# Fitting a nanobody to an acidic surface of the LexA repressor

The binder covers a mostly helical patch of the Bacillus LexA repressor. Glutamates and an aspartate line one helix, interrupted by a cysteine, a methionine and a glycine. Beside it, a second helical stretch leads into a loop bearing a tyrosine.

Target sequence: MGIKRFVRRIPFNGGMTMLTEREQDALECIMGYMEEFGFAPSVRDMASRMYVSHKTAHRYLLQLESKGRIKRLHHRPRAIQLY

Starting nanobody (VHH): QVQLVESGGGSVQAGGSLRLSCAASGNTSIIRGYGWFRQAPGKEREGVAALRVSDGSTYYADSVKGRFTVSLDNAKNTVYLQMNSLKPEDTALYYCAAGNYFNSLGYLRESLYKYWGQGTQVTVSA

Predicted structure:
Amino acid sequence: MGIKRFVRRIPFNGGMTMLTEREQDALECIMGYMEEFGFAPSVRDMASRMYVSHKTAHRYLLQLESKGRIKRLHHRPRAIQLY
Amino acid sequence: QVQLVESGGGSVQAGGSLRLSCAASGNTSIIRGYGWFRQAPGKEREGVAALRVSDGSTYYADSVKGRFTVSLDNAKNTVYLQMNSLKPEDTALYYCAAGNYFNSLGYLRESLYKYWGQGTQVTVSA
């Protein structure tokens, strides 16, 4: 039997689910990278900046997309749209 | 280009308080985190406190937790370090730093911060 967490651990923000602290790190990594270089970071760039594995960095991309904070364009590893 | 200018340094007796200020100017809209660092004579520079701009979250080194408070006046683009219950070991050159992203696990790492002030001296006498 899994433990079911129900207590909101992140601040409520106008009816939208807030990002976890590490998800916020990931979003800011993407935003900062794009501002610095003019194109989106790869999974490798994210992994390096966040000190995580490629698998973990990819997981954060999926989490951000599922929460509506980014959109990934398939076929292009550096094609991320910010909302 | 972001410029940071610290002020508020000085000499105080142990147990005293000081408030450091760091005014950010230039392209401040890209700043997503602020950090305070310090370097005592003969020692490596160390992280002291940090603040994430997006939600105001604050982070502290264990050696200053409970005594120092970092805060941000976003309207003035000025970050503060309130230092209470000062000890002689707090004597150092204090630097303000800013970065274009934040990392909640790496908030004490100098590599997180692209922009640095020139430092302001804090001296705490016994």

Every structure and outcome here comes from prediction, and none from experiment. Numbering runs sequentially along each chain, with no antibody scheme, and all replacements are in the binder.

At the start, all three binding loops take part. R32 of CDR1 and R52 of CDR2 form salt bridges with the acidic helix, while CDR3 reaches across it to target R49 and Y51. This design is the first running best.

## Variant 1

Three replacements fall in CDR3: Y to V at position 101, F to N at 102 and S to R at 104. Y101 rests against target E28, C29 and R49, and the F102 backbone hydrogen-bonds to E28. S104 touches target E21 and bonds to D25 through both backbone and side chain.

The variant ranks far worse and is dropped. The model cannot place it reliably. Lost aromatic packing and crowding at 104 are both plausible causes.

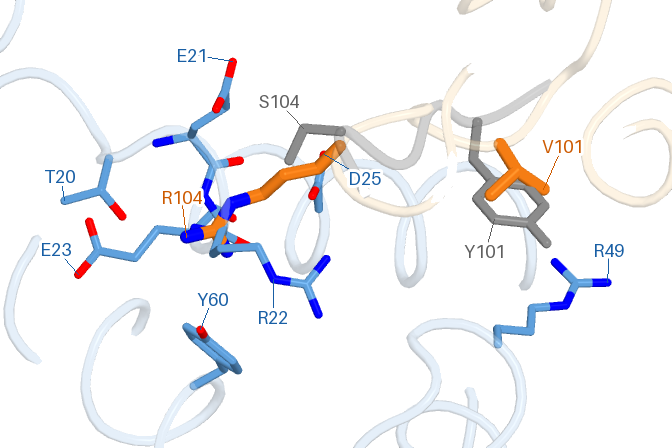
S to R at 104 and Y to V at 101 are overlaid on the earlier pose near target E21, D25 and R49, with old side chains gray, new ones orange and target residues blue. The close-ups each come from a single predicted structure, whose polar contacts are dashed; only those that persist from model to model count as bonds in the text.

## Variant 2

The replacements are I to R at position 30, V to A at 53 and S to D at 111. I30 grazes target E35, V53 has no lasting contact, and S111 hydrogen-bonds to target Y51.

The modelled interface improves, making this the running best. R30 lies against E35, and D111 keeps the bond to Y51. That tyrosine also gains contacts from binder N103 and R109, while binder R52 settles against target E28. A fuller grip on Y51 may help, though no single replacement can be credited.

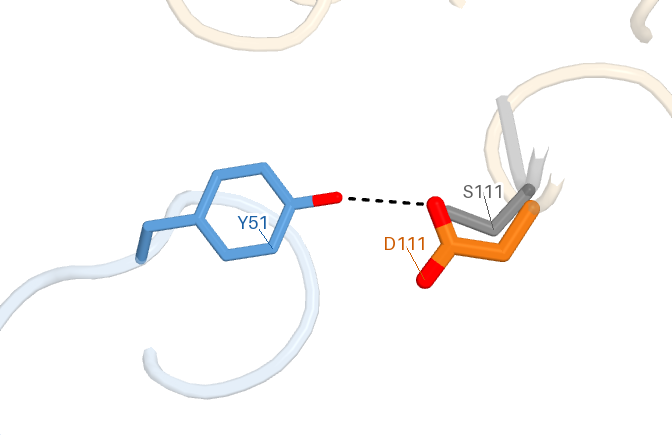
S to D at 111 is shown beside target Y51.

## Variant 3

This variant combines S to F at position 54 with S to D at 104. The two serines hydrogen-bond to target E28 and D25, respectively.

It ranks far worse, and the running best stands. No dependable binding geometry emerges. Aspartate at 104 would bring extra size and negative charge next to D25, and phenylalanine cannot reproduce the hydroxyl bond at 54.

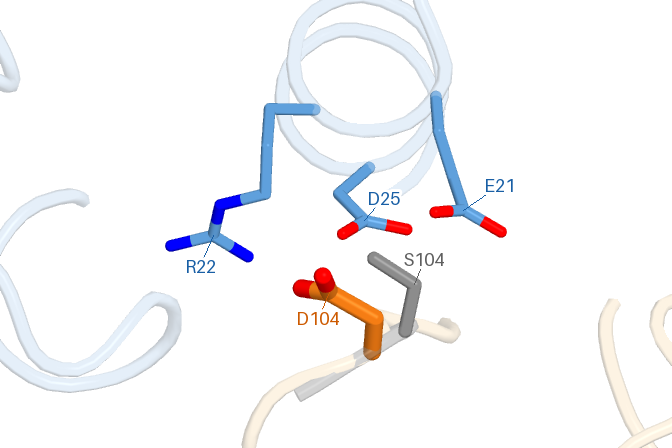
S to D at 104 is overlaid on the earlier pose near target E21, R22 and D25.

## Variant 4

Here the replacements are Y to F at position 59, N to H at 100 and G to A at 106. Y59 hydrogen-bonds to target E21, N100 bonds to the backbone of target G32, and G106 skims target Y51.

By the model, this variant is less likely to bind, so it is set aside. F59 and H100 lose those bonds and retain only glancing contact. A106 leans on Y51, but binder N103 leaves it. The added methyl group probably cannot repay the lost polar contacts.

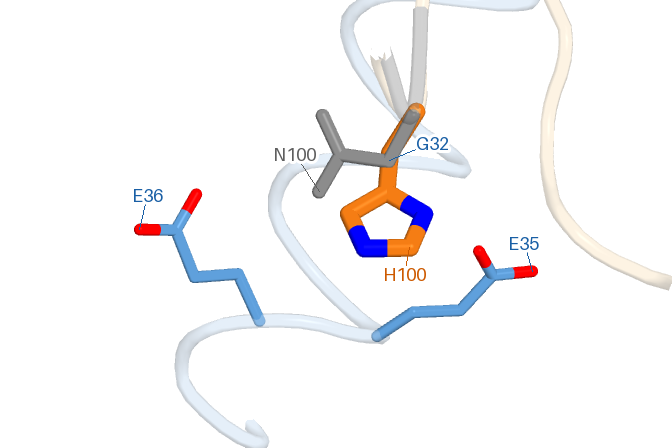
N to H at 100 appears with target G32, E35 and E36.

## Variant 5

D to G at position 55 in CDR2 accompanies L to F at 108 in CDR3. Neither original residue touches the target consistently.

The variant ranks better and becomes the running best. The new residues also make no lasting contact. Binder R52 gains a salt bridge to target E21, while R52, Y59 and N103 each lose some packing. Removing a negative charge from a loop facing an acidic surface may help, but the contacts do not settle the cause.

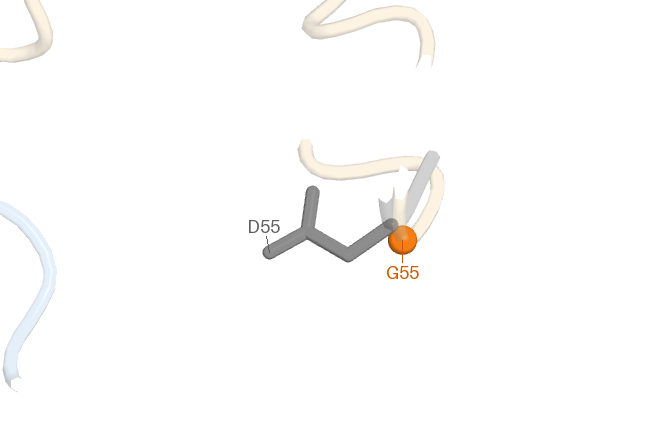
D to G at 55 is shown, with no target residue near enough to draw.

## Variant 6

The replacements are R to M at position 32 and Y to W at 101. R32 lies across target E28 and M31 and pairs with E35. Y101 contacts target E28, C29 and R49.

The modelled interface deteriorates sharply, and neither replacement is kept. Both new residues retain their packing partners, but the salt bridge disappears and the binder shifts, with its N100 now bonding to E35. The lost charge, the larger ring or both may be responsible.

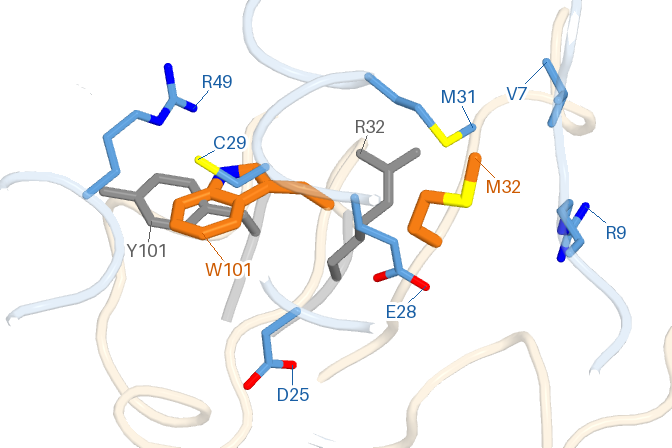
Y to W at 101 and R to M at 32 appear with target E28, C29, M31 and R49.

## Variant 7

R to F at position 30 is paired with S to R at 104. In the running best, R30 forms a salt bridge with target E35, and S104 sits against target E21 while bonding to D25.

This pair ranks far worse and is discarded. The binder's placement becomes uncertain. Arginine might seem suited to acidic neighbors, but it may be too long for a spot where the binder backbone already meets D25. The lost bridge at 30 could also contribute.

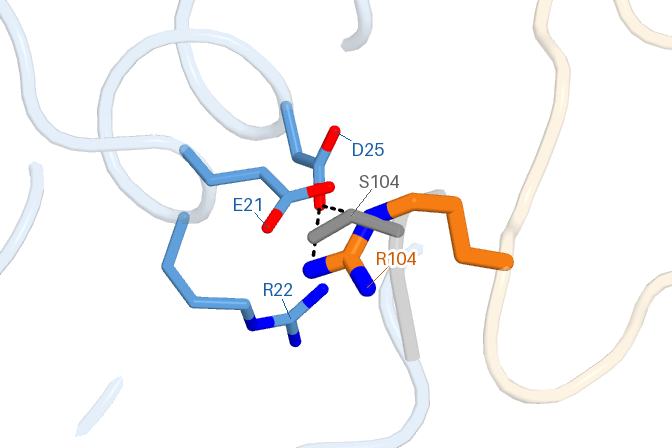
S to R at 104 is drawn with target E21, R22 and D25.

## Variant 8

The variant carries S to N at position 57, Y to D at 101 and F to K at 102. S57 hydrogen-bonds to target E21, Y101 covers target E28, C29 and R49, and the F102 backbone bonds to E28.

Predicted binding becomes much less likely, leaving the running best unchanged. The model finds no convincing arrangement. Two aromatic rings give way to charges, including an acid near E28, which plausibly disrupts both packing and loop shape.

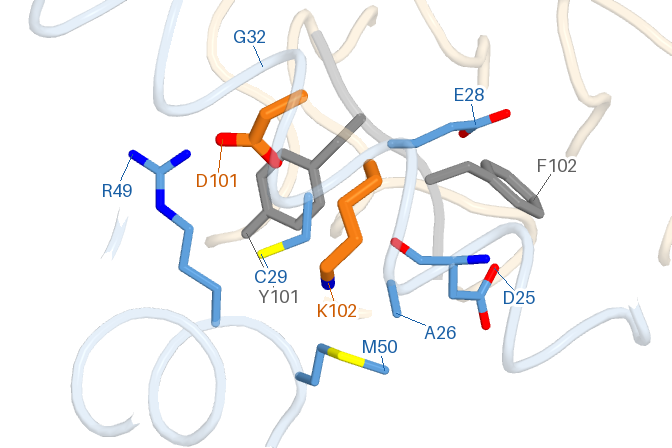
Y to D at 101 and F to K at 102 are overlaid on the earlier pose near target E28, C29 and R49.

## Variant 9

The replacements are Y to D at position 59, S to D at 104 and D to G at 111. The outgoing residues hydrogen-bond to target E21, D25 and Y51, respectively.

The result ranks far worse and is not retained. Its contacts cannot be assigned with confidence. Repulsion is a reasonable suspect, since both new aspartates would face target carboxylates, and glycine at 111 has no side chain to offer Y51.

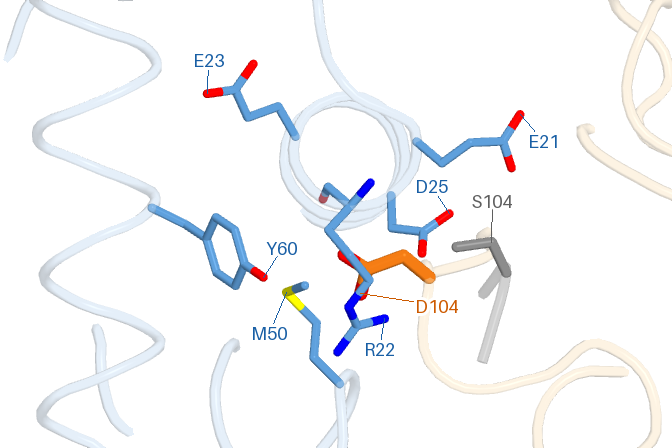
S to D at 104 is superimposed on the earlier pose beside target E21, R22 and D25.

## Variant 10

R to Y at position 30 joins N to F at 103 and S to E at 104. R30 pairs with target E35, N103 hydrogen-bonds to target R22, and S104 holds target D25.

The modelled interface deteriorates greatly, so the running best stays. Y30 touches E35 without a salt bridge, and F103 trades the R22 bond for packing against target D25, E28, C29 and M50. E104 keeps only the backbone bond to D25 and puts its charge near target E21, which loses its bonds to binder R52. The added packing apparently cannot replace this polar network.

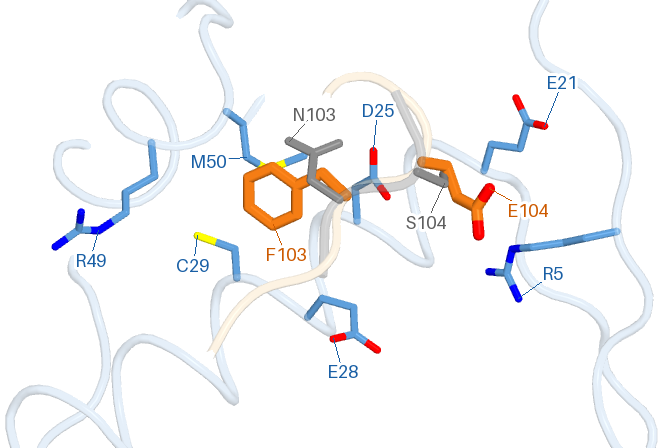
N to F at 103 and S to E at 104 appear near target E21, D25, C29 and M50, with the old binder overlaid on the new pose.

## Variant 11

This variant has R to M at position 30, S to G at 57 and N to D at 100. The old residues engage target E35, E21 and the G32 backbone, in that order.

It ranks far worse and is dropped. M30 only brushes E35, G57 loses contact, and D100 sits near the like charge of target E36. Binder Y101 and F102 lose contacts with target E28. Aspartate matches asparagine in size but lacks its hydrogen-bond donor, which may be what position 100 needs.

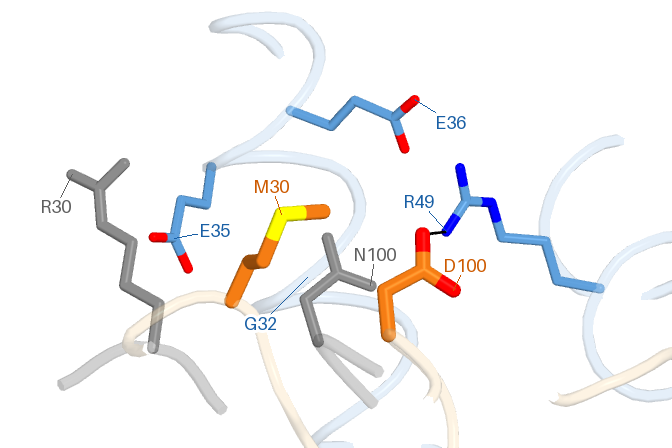
N to D at 100 and R to M at 30 are shown with target G32, E35 and E36.

## Variant 12

The replacements are R to I at position 30, G to S at 55 and G to L at 106. R30 has its salt bridge to target E35, while neither glycine keeps up a target contact.

By the model, the variant is more likely to bind, and it becomes the running best. I30, the starting residue, rests against E35 without the bridge, and S55 stays clear of the target. L106 now meets target Y51. Leucine against the aromatic ring is a plausible source of the gain, although its effect is not isolated.

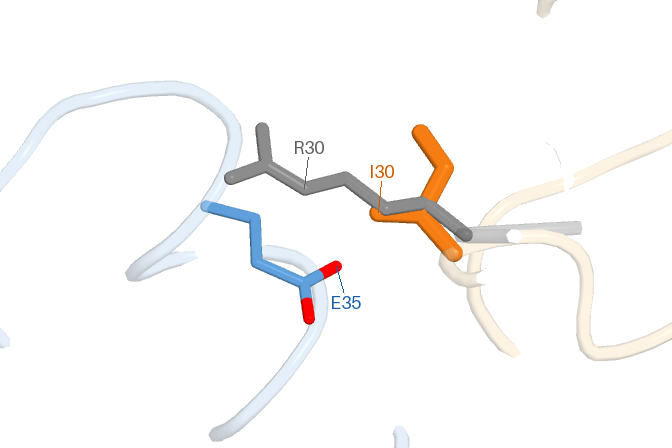
R to I at 30 is shown next to target E35.

## Variant 13

R to D at position 32 comes with S to L at 57 and F to L at 102. R32 contacts target E28, M31 and E35, S57 now just grazes target E21, and F102 bonds to E28 through its backbone.

The combination ranks far worse and is set aside. No trustworthy pose results. Charge reversal at 32 probably hurts, because it removes a salt bridge and puts an acid between glutamates.

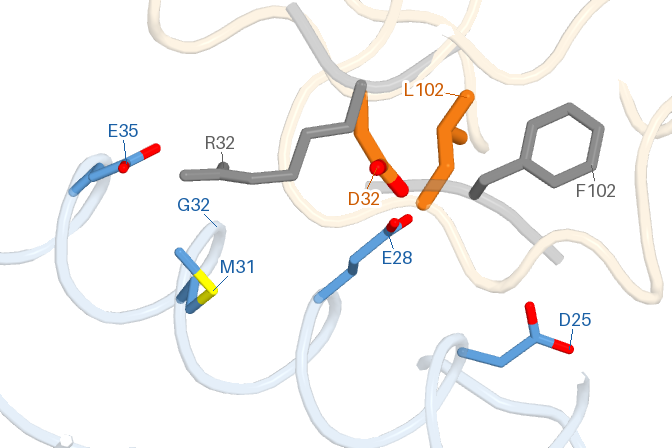
R to D at 32 and F to L at 102 are overlaid on the earlier pose near target E28, M31 and E35.

## Variant 14

The variant brings S to V at position 54, Y to I at 101 and S to H at 104. S54 lightly contacts target Q24 and E28, Y101 spans target E28, C29 and R49, and S104 bonds to target D25.

A large deterioration of the modelled interface follows, and nothing is carried forward. V54 remains marginal, and H104 preserves the D25 bonds while adding packing. I101 loses steady contact, binder F102 moves against E28 and C29, and binder N100 loses its bond to target G32. The missing tyrosine looks the likelier cause, though histidine's bulk may contribute.

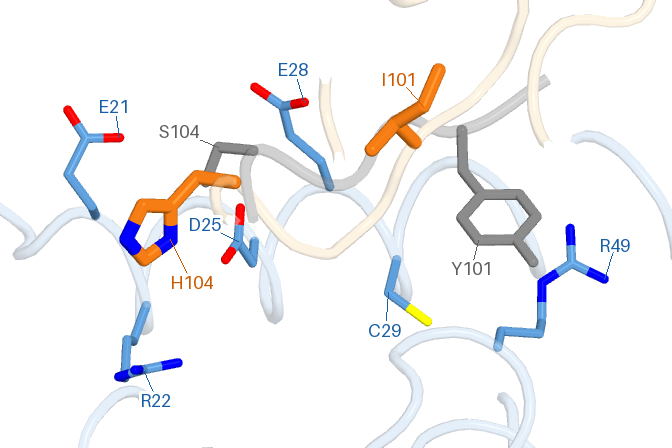
S to H at 104 and Y to I at 101 appear with target D25, E28, C29 and R49.

## Variant 15

The replacements are I to R at position 30, N to I at 100 and R to L at 109. I30 touches target E35, N100 bonds to the target G32 backbone, and R109 both bonds to and lies against target Y51.

This variant ranks worse, so the running best holds. R30 regains its salt bridge, but I100 makes only faint contacts and L109 keeps packing alone. Binder F102 and D111 also lose their bonds to target E28 and Y51. These losses seem to outweigh the gains, which include hydrogen bonds from binder S54 and S57.

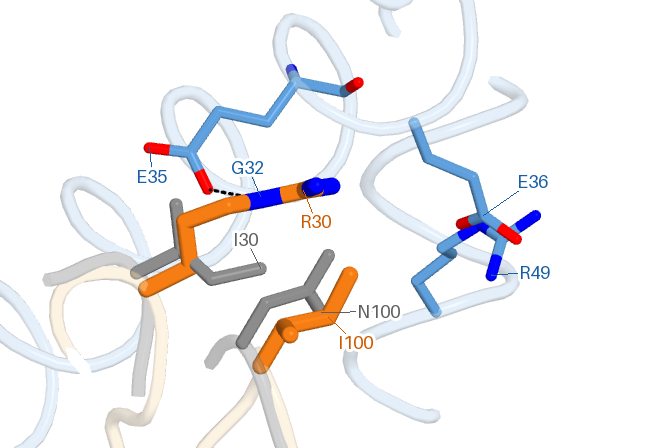
N to I at 100 and I to R at 30 are drawn with target G32, E35 and E36.

## Variant 16

S to D at position 54 accompanies Y to F at 101 and F to H at 102. All three old residues meet target E28: S54 lightly, Y101 by packing and F102 through its backbone.

The model rates binding much less likely, and the variant is discarded. Its pose is unresolved. An acid near E28 could be unfavorable, as could either ring change, so the result does not prove that the tyrosine hydroxyl matters.

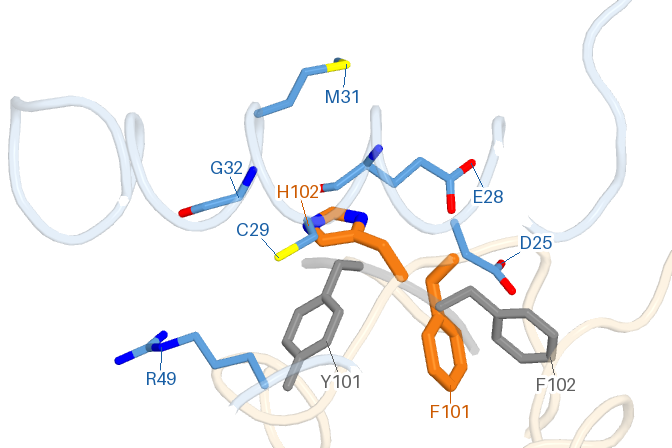
F to H at 102 and Y to F at 101 are shown near target E28, C29 and R49.

## Variant 17

Here the replacements are R to Y at position 32, N to M at 103 and K to R at 114. R32 and K114 form salt bridges with target E35 and E36, respectively, and N103 bonds to target R22.

The variant ranks far worse and is not kept. Y32 lies over target E28, M31 and G32, M103 meets target D25 and M50, and R114 hardly reaches E36. Those bridges and the R22 bond vanish, along with the backbone bond from binder F102, again suggesting that packing is a poor substitute.

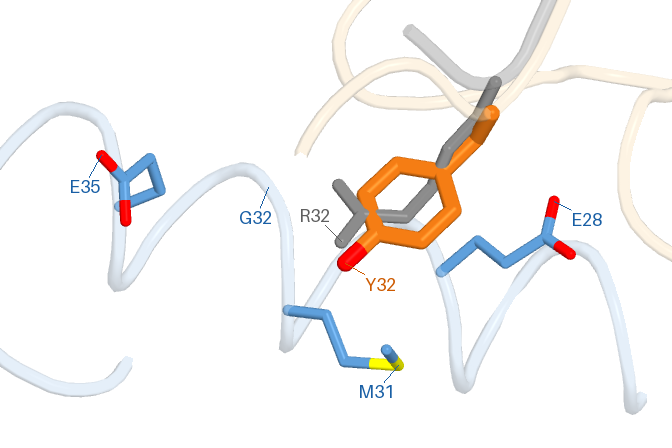
R to Y at 32 appears with target E28, M31, G32 and E35.

## Variant 18

R to Y at position 52 is combined with S to K at 104. R52 bridges target E21, D25 and E28 and touches Q24, while S104 also bonds to D25.

The pair ranks far worse, leaving the running best in place. The model cannot seat the binder with any certainty. Tyrosine cannot balance the acidic cluster, and lysine is probably too long to stand in for serine.

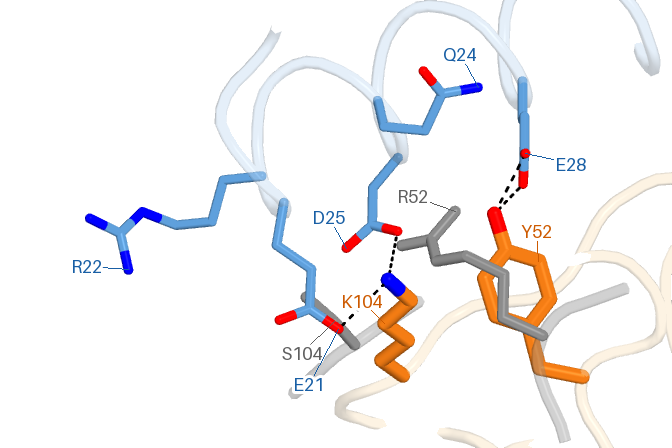
R to Y at 52 and S to K at 104 are shown with target E21, Q24, D25 and E28.

## Variant 19

The replacements are R to F at position 32 and R to M at 52. Between them, these arginines form salt bridges with target E21, D25, E28 and E35.

The modelled interface deteriorates, and the variant is dropped. F32 still contacts target E28 and M31, and M52 still touches target Q24, but their salt bridges are gone, as is the backbone bond from binder F102. New hydrogen bonds from binder S54, S57 and N103 may soften the loss.

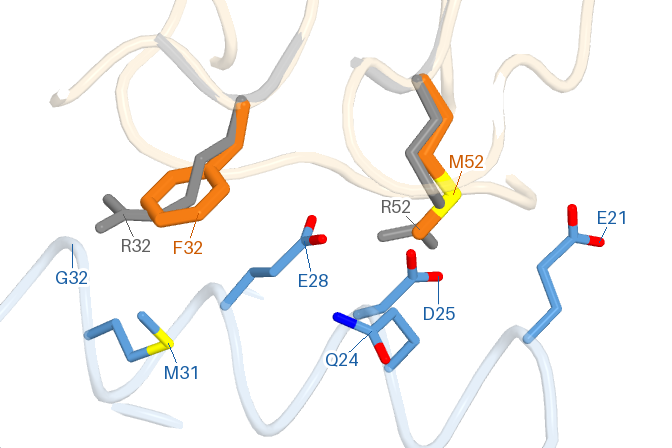
R to M at 52 and R to F at 32 appear near target E21, D25, E28 and M31, with the old binder overlaid on the new pose.

## The overall best and what the target wants

Variant 12 is the overall best. It ranks far better than the start, and its interface is predicted with confidence. It carries V to A at position 53, D to S at 55, G to L at 106, L to F at 108 and S to D at 111.

Final sequence: QVQLVESGGGSVQAGGSLRLSCAASGNTSIIRGYGWFRQAPGKEREGVAALRASSGSTYYADSVKGRFTVSLDNAKNTVYLQMNSLKPEDTALYYCAAGNYFNSLLYFREDLYKYWGQGTQVTVSA

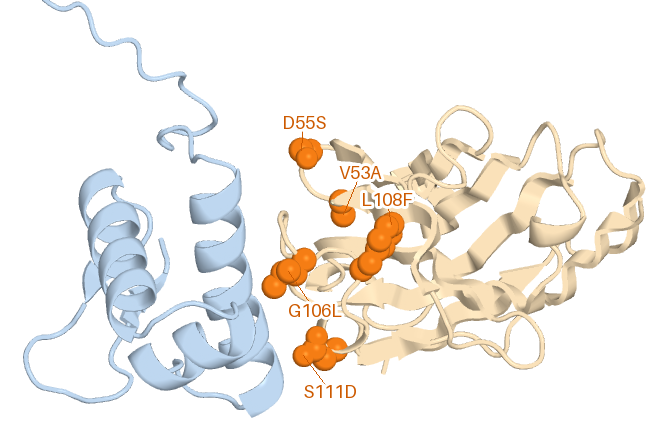
The whole complex shows the target in pale blue and the binder in pale orange, with side chains that differ from the start as orange spheres.

The predictions favor positive side chains facing the acidic helix: binder R52 at target E21, D25 and E28, binder R32 at E35, and binder K114 at E36. Position 30 can do without a charge.

In CDR3, they favor an amide donor at 100 for the target G32 backbone, tyrosine at 101, phenylalanine at 102 with its backbone bonded to target E28, asparagine at 103 for target R22, and a small serine at 104 for target D25. Around target Y51, they favor the mixture of packing and hydrogen bonds from binder L106, R109 and D111.

Because replacements come in groups, each preference is an inference. Taken together, the predictions argue against acids facing target carboxylates, larger residues of any charge at 104, changes to the rings at 101 and 102, and trading the central polar contacts for hydrophobic bulk.